# Editing an antibody Fv against a Klebsiella pneumoniae LysR family transcriptional regulator

Target (residues without a prefix): MRPVLDFNALKIFIAVVERDSFVGASKALEMPTSNVSRCISQLEDKLNLQLIERSTRHMKLTQAGHLLYTRAKPLLGST

Starting Fv (heavy chain H: and light chain L:, each numbered sequentially): VH: EVKLLESGPGLVAPSESLSITCTISGFSLTTNAVSWIRQPPGKGLEWLGVIKTSGKTHFNSLFKSRLSITRDNSKSQVFLEMDSLQTDDTAMYYCAKNEGGLAMDYWGQGTSVTVSS VL: EIVMTQSPKFMSTSIGDRVNITCKATQNVLFLLTWYQQKPGQSPQALIFLASTRHTGVPARFTGSGSGTDFTLTINNVKSEDLADYFCLQSQFEEETFGSGTKLEIK

Co-folded model of the target and the binder:
């Protein structure tokens, strides 16, 4: 059985949201920006959801992304 | 406006195959997954499987050997195929739009399939 | 395999009552739990997503609570139109699983 939400993917997603950038999350998590981006894309594929809109100039959280963040943030705070 | 409509054969002889078409409107198969669910008369809901936006499929392990889900994005259609039907496969069959892969938010009206000789 | 067990299987209640329907998972499903209502002769309709988020148009008298393995749907001030079957669904695992169902009757 393969889980849709794993703890590591949520941690990365929350960091991207709170830093409002993939580069900011990359620095905070001490992992390459390409790995951050790939982990978010894998999470979106598992959910069949776009969580973050990526423009050439900046990222934007979708409505689904905001909802996921709101529900997931307290979960990570308990660890 | 999101709509899904199932179209199936109604009556199927035992050991024969079932084909059901789900025609969608109001969303794209490239933006939302579609799931298939059935409900035997007077009983609960059984999740059958899903086709994701990538085209990848995932099935309920109890039915995996008998199921196929395919799609035609240009016609906004999803197809359920099930082999070797028996009388206990008699059910209402639904297709449903996944809300971002989390759960089904919009369902079709269902199509009744009876397996009888 | 994830089994979702609902309690009670059957409940008869009066208009104005408060009803609790539970859903228990055999494994941790975090908050990926959805509640559905199925009125007689109709397709299921979503009530609550993500354990506690009401779907658009759902009256505030429907509330969802819980996380992990234990979840509750609460119907406050039951109305005659609440006559339905209620199902939970876990979506934490790619093979999604419906709960066993609860039939609510109104006296």
């Amino acid at each position: 059985m393969r889980p849709v939400l794993d703890f590591n993917a949520l941690k990365i997603f929350i960091a991207v949201v709170e830093r409002d950038s993939f580069v900011g999350a990359s620095k905070a998590l001490e992992m390459p920006t390409s790995n951050v981006s790939r982990c978010i894309s894998q999470l979106e594929d598992k959910l069949n959801l776009q969580l973050i809109e990526r423009s050439t100039r900046h990222m934007k959280l979708t409505q689904a992304g905001h909802l996921l963040y709101t529900r997931a943030k307290p979960l990570l705070g308990s660890t | 406006e999101v709509k899904l409509l199932e179209s199936g054969p109604g009556l199927v002889a035992p050991s024969e195959s079932l084909s059901i078409t789900c025609t969608i409107s109001g969303f794209s198969l490239t933006t939302n997954a579609v799931s298939w669910i059935r409900q035997p008369p007077g009983k609960g809901l059984e999740w059958l499987g899903v086709i994701k936006t990538s085209g990848k499929t995932h099935f309920n392990s109890l039915f995996k050997s008998r199921l196929s889900i395919t799609r035609d994005n240009s016609k906004s259609q999803v197809f359920l195929e099930m082999d070797s039907l028996q009388t206990d496969d008699t059910a209402m069959y639904y297709c449903a739009k996944n809300e971002g892969g989390l759960a089904m938010d919009y369902w079709g009206q269902g199509t009744s399939v009876t397996v009888s000789s | 395999e994830i089994v979702m067990t609902q309690s009670p299987k059957f409940m008869s209640t009066s208009i104005g009552d408060r009803v609790n329907i539970t859903c228990k998972a055999t494994q941790n499903v975090l908050f990926l739990l959805t509640w559905y209502q199925q009125k007689p002769g109709q397709s299921p309709q979503a009530l609550i997503f993500l354990a506690s988020t009401r779907h658009t148009g759902v009256p505030a008298r429907f509330t969802g609570s819980g996380s992990g393995t234990d979840f509750t749907l609460t119907i406050n001030n039951v109305k005659s139109e609440d006559l339905a079957d209620y199902f939970c669904l876990q979506s934490q695992f790619e093979e999604e699983t419906f709960g066993s169902g609860t039939k609510l009757e109104i006296k």

All structures and binding effects here are computed, and only experiments could confirm them.

## H:A33G/H:S54G

Q: What happens when CDR-H1 and CDR-H2 each gain a glycine?

A: The candidate ranks better, and both edits carry forward. Position H:33 only grazes N48 before and after, and H:54 makes no lasting contact. The contacts do not explain the gain, and neither edit can be credited alone.

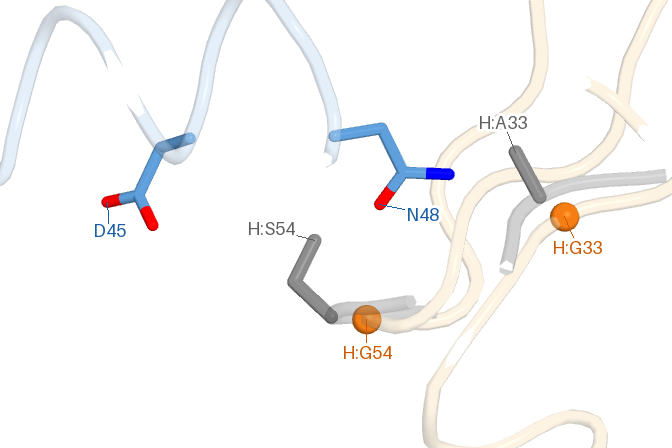
H:A33G/H:S54G near D45 and N48, with old side chains gray, new ones orange and target residues blue. Throughout, dashed lines are the polar contacts of just the one model drawn; the text counts only contacts that most of the models share.

## L:L50Y

Q: How does tyrosine compare with leucine in CDR-L2?

A: It is predicted to bind worse. Leucine packs against the helical residues L67 and R71, and its backbone hydrogen-bonds to R71. Tyrosine keeps only L67, suggesting that the ring fits poorly here.

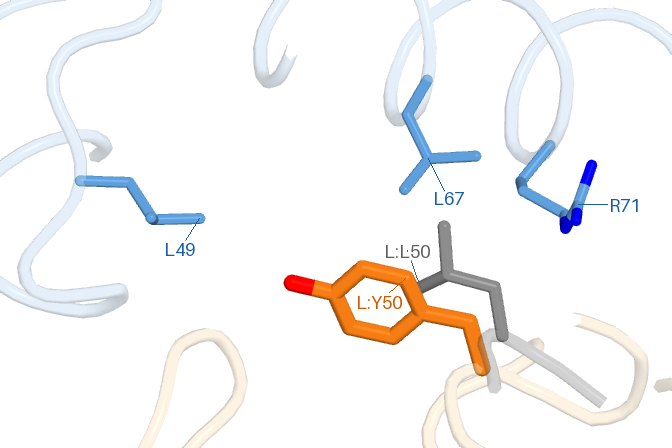
L:L50Y with L49, L67 and R71.

## L:L30P

Q: What does proline do at this CDR-L1 position?

A: The edit is predicted to destabilize the complex. Leucine rests against L5 and F7, whereas proline merely brushes L75. H:K52 gains a hydrogen bond to the K46 backbone, but L:L32 loses its packing with V4 and L:Q92 with L5. Proline probably lacks the reach to cover this hydrophobic patch.

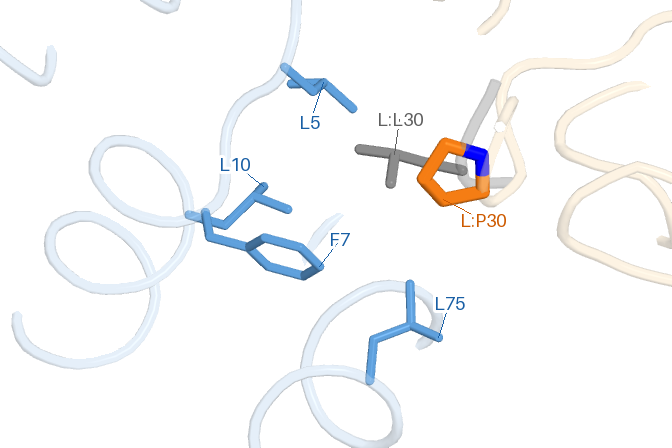
L:L30P with L5, F7, L10 and L75.

## L:L30R/L:S91N

Q: How does arginine in CDR-L1 fare alongside asparagine in CDR-L3?

A: This candidate ranks far worse. Arginine keeps F7 but loses L5, position L:91 still hardly meets V4, and the backbone hydrogen bond between L:E94 and R2 disappears. A charge may suit the nonpolar patch badly, though the two edits cannot be separated.

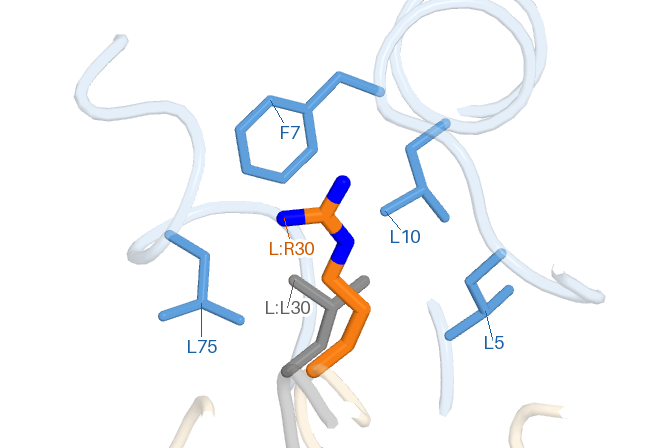
L:L30R with L5, F7, L10 and L75.

## H:N32Y

Q: What follows from an aromatic ring at this CDR-H1 position?

A: The candidate is predicted to bind worse. Both asparagine and tyrosine only skim N48, so the ring adds no packing, and the contacts leave the decline unexplained.

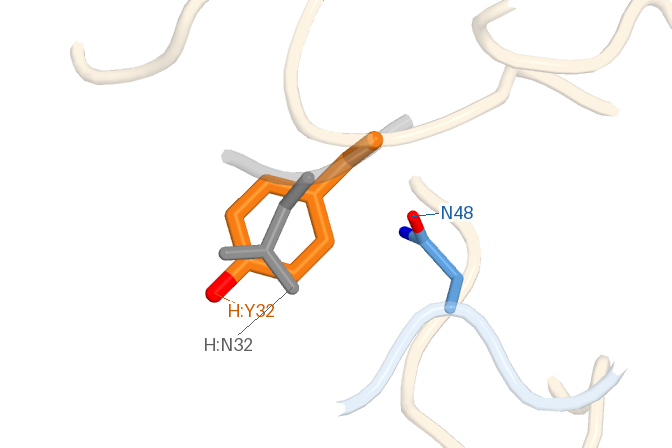
H:N32Y beside N48.

## L:F93E

Q: What is the effect of trading phenylalanine for glutamate in CDR-L3?

A: It is predicted to destabilize the complex greatly. Phenylalanine lies against M1 and P3 in the target's N-terminal segment, while glutamate scarcely reaches M1. L:Q92 picks up P3, but L:E94 loses its backbone bond with R2. A carboxylate is probably a poor substitute for a ring on these nonpolar residues.

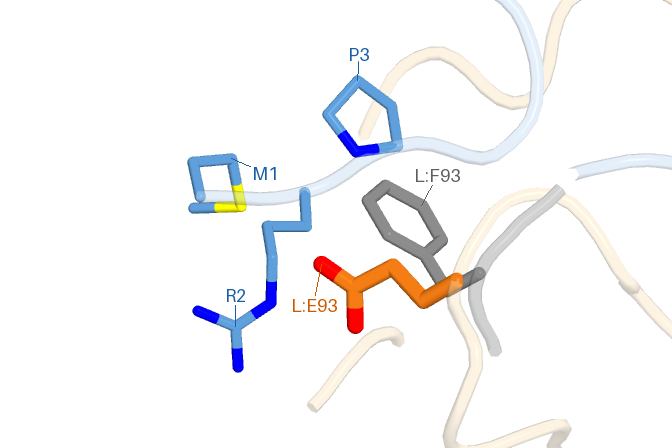
L:F93E with M1, R2 and P3.

## L:S52G

Q: What happens when this CDR-L2 serine loses its side chain?

A: The candidate ranks about the same and is not kept. The serine's hydrogen bond to R71 goes, while L:F31 gains packing with L10. That bond appears dispensable, or else the new packing offsets it.

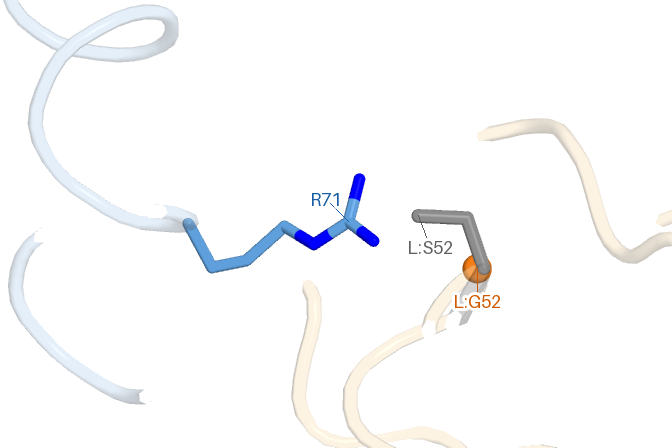
L:S52G beside R71.

## H:G33D

Q: How does aspartate compare with the glycine introduced in CDR-H1?

A: It ranks worse. Neither residue does more than graze N48. The H:T31 backbone gains a hydrogen bond to N48, but L:F49 loses L67. Since alanine also made little contact here, the position may simply offer a charged side chain nothing useful.

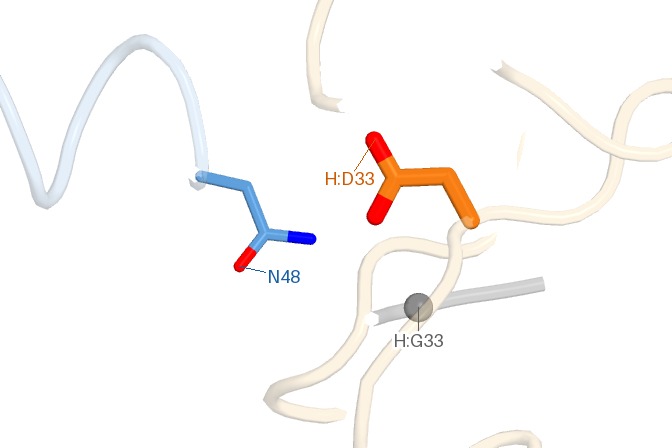
H:G33D beside N48.

## H:E99W

Q: What does tryptophan do in place of glutamate in CDR-H3?

A: It is predicted to stabilize the complex, giving the best design so far. Glutamate barely reaches L47 and L49, whereas tryptophan packs against L49 and A64. The H:T53 backbone also gains a hydrogen bond to N48. Covering nonpolar surface probably outweighs the loss of the backbone bond between L:E94 and R2.

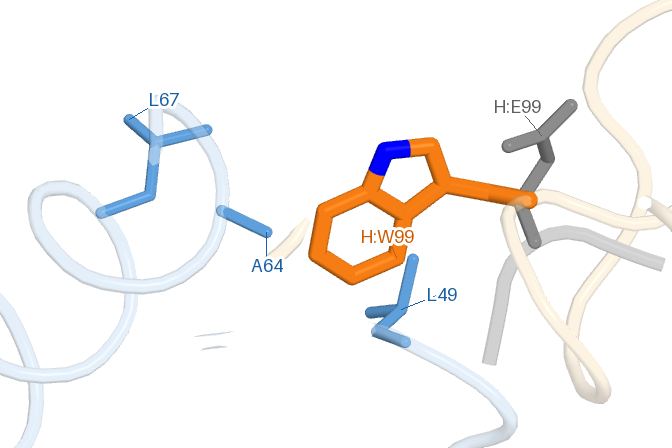
H:E99W with L49, A64 and L67.

## H:G100S

Q: How does serine fare at the next CDR-H3 position?

A: The candidate is predicted to bind far worse. Glycine lies lightly against L47, N48 and L49. Serine packs on L49 and hydrogen-bonds to the L47 backbone, and H:T31 gains a bond to N48. However, H:T53 loses its packing and both hydrogen bonds with N48, suggesting that the added side chain pushes CDR-H2 out of place.

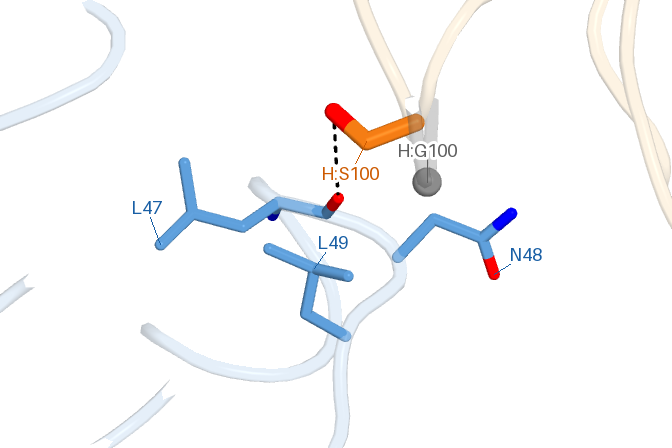
H:G100S with L47, N48 and L49.

## H:G101R

Q: What happens when the adjacent CDR-H3 glycine becomes arginine?

A: This candidate ranks better and becomes the best design so far. Arginine keeps glycine's backbone hydrogen bond with L47 and adds packing against V4 and L47, so its long aliphatic stem probably matters more than its charge. Nearby, H:W99 shifts from L49 to Q63 and L67, H:L102 moves from L47 to L49, and H:T53 loses its packing on N48.

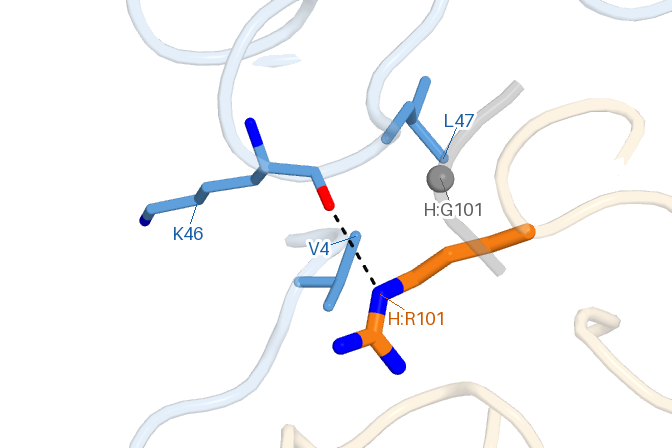
H:G101R with V4, K46 and L47, the old binder laid onto the new pose.

## L:L30Y

Q: How does tyrosine compare with leucine in CDR-L1?

A: It is predicted to bind about as well, and leucine stays. Tyrosine retains L5 and F7 and adds D6, while L:Q92 trades packing on P3 for V4 and L:E94 meets R2. Unlike proline and arginine, it preserves the L5 contact, which may be why it is tolerated.

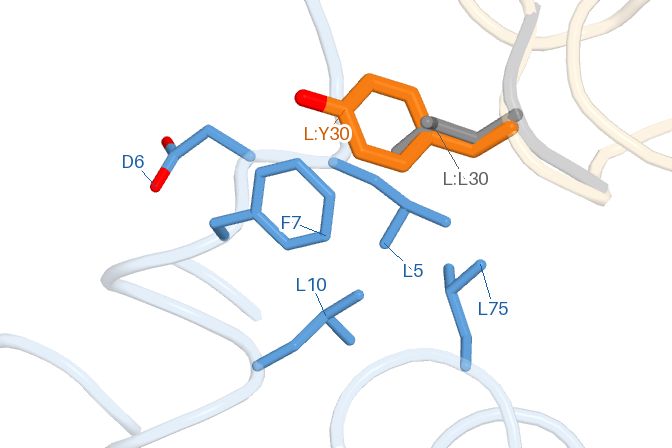
L:L30Y with L5, D6, F7, L10 and L75.

## H:G100A

Q: What does a single methyl group do at this CDR-H3 position?

A: It is predicted to destabilize the complex sharply. Alanine packs against L49 more than glycine does, but H:K52 loses its packing on N48 and H:T53 loses both hydrogen bonds to it. The resemblance to serine points to limited room, or a backbone shape that needs glycine.

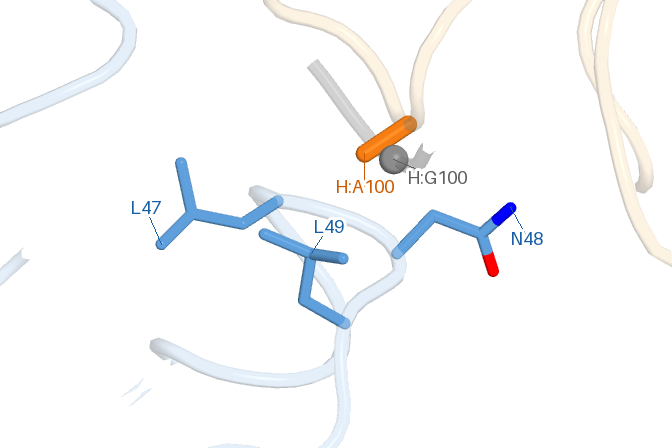
H:G100A with L47, N48 and L49.

## H:L102Y

Q: What comes of replacing this CDR-H3 leucine with tyrosine?

A: The ranking is essentially unchanged, so the edit is dropped. Both residues pack against L49 and A64. Tyrosine adds a hydrogen bond to the A64 backbone, while L:F93 loses its packing on R2. The shared hydrophobic contact seems to be what counts.

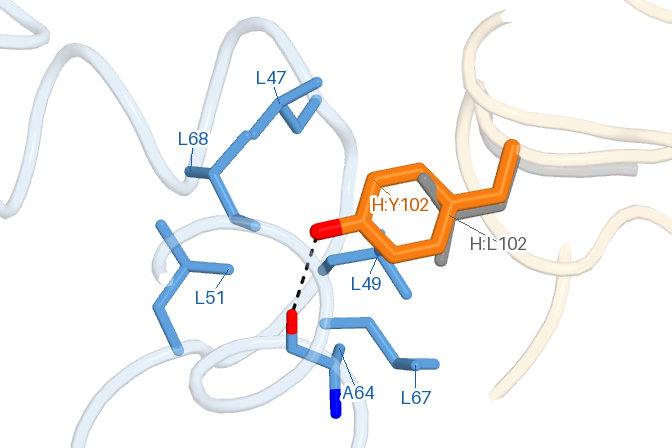
H:L102Y with L47, L49, L51, A64, L67 and L68.

## H:G100M

Q: How does a long, flexible methionine fare in place of this glycine?

A: It ranks far worse. Methionine packs on L49 and H:R101 gains K46 and N48, but H:K52 and H:T53 lose the same N48 contacts as with alanine. H:K56 also comes near the like-charged R2. Every side chain tried here breaks the H:T53 hydrogen bonds, suggesting that the trouble is having a side chain at all.

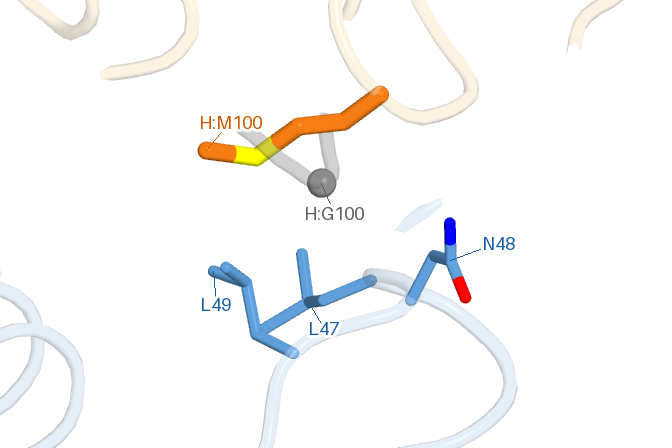
H:G100M with L47, N48 and L49.

## H:R101I/L:L32P

Q: What results from isoleucine in CDR-H3 together with proline in CDR-L1?

A: The pair is predicted to bind much worse. Isoleucine keeps V4 and L47 and adds L5, but lacks arginine's backbone hydrogen bond with L47. Proline keeps L5 and gives up leucine's contact with V4. H:W99 also loses Q63 and L67, and H:T53 loses its backbone bond to N48. Either edit could be distorting its loop.

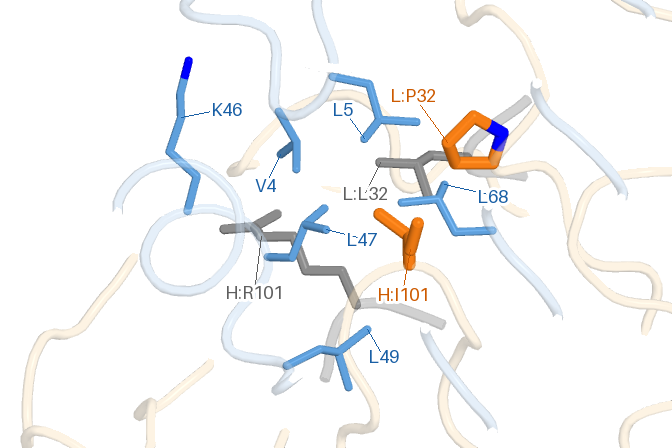
H:R101I/L:L32P with V4, L5, K46, L47, L49 and L68.

## L:F31L/L:Q92M

Q: What is the effect of leucine in CDR-L1 combined with methionine in CDR-L3?

A: The candidate ranks about level and is not adopted. Leucine keeps R71, A72 and L75 but loses phenylalanine's contacts with L5, L10 and L68. Methionine preserves glutamine's packing on P3 and L5 and its backbone bond with V4, but not its hydrogen bond to the L5 backbone. L:L30 gains D6, L:L32 loses V4, and two backbone bonds to R71 disappear. The contacts do not explain why these losses cost so little.

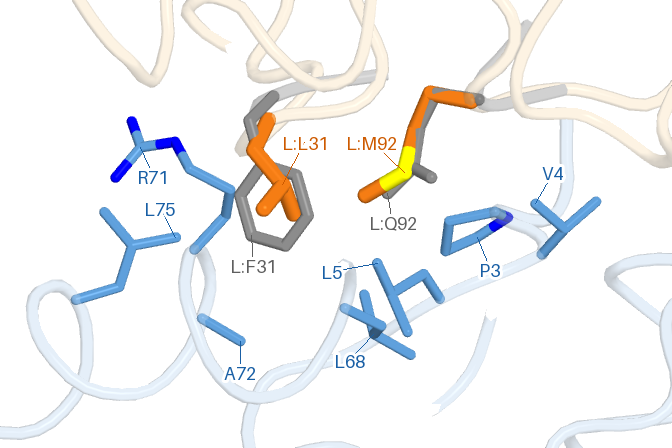
L:F31L/L:Q92M with P3, V4, L5, L68, R71, A72 and L75.

## The final design

The best design overall carries H:A33G/H:S54G/H:E99W/H:G101R and an unchanged light chain. It ranks far better than the start, and its interface is predicted with confidence.

Final sequence: VH: EVKLLESGPGLVAPSESLSITCTISGFSLTTNGVSWIRQPPGKGLEWLGVIKTGGKTHFNSLFKSRLSITRDNSKSQVFLEMDSLQTDDTAMYYCAKNWGRLAMDYWGQGTSVTVSS VL: EIVMTQSPKFMSTSIGDRVNITCKATQNVLFLLTWYQQKPGQSPQALIFLASTRHTGVPARFTGSGSGTDFTLTINNVKSEDLADYFCLQSQFEEETFGSGTKLEIK

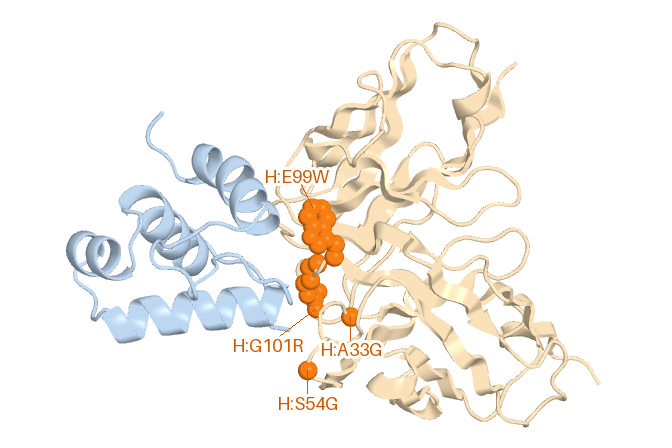
The final complex, with the target pale blue, the binder pale orange and side chains that differ from the start as orange spheres.

## What this target wants from a binder

The predictions favor a CDR-H3 that covers nonpolar surface: tryptophan at H:99 against Q63 and L67, arginine at H:101 packing on V4 and L47 while keeping its backbone bond, and leucine or tyrosine at H:102 against L49 and A64. They strongly favor glycine at H:100, apparently because it lets H:T53 hydrogen-bond to N48. The glycines at H:33 and H:54 are favored as a pair.

On the light chain, they favor leucine or tyrosine at L:30 for L5 and F7, phenylalanine at L:93 for M1 and P3, and leucine at L:50 for L67 and R71. L:F31 and L:Q92 make broad contacts but tolerate a joint change to leucine and methionine.

The predictions argue against any side chain at H:100, acids at L:93 or H:33, proline at L:30, and tyrosine at L:50 or H:32. They also disfavor L:L30R/L:S91N and H:R101I/L:L32P as pairs. A new contact does not by itself improve predicted binding, especially when established ones are lost.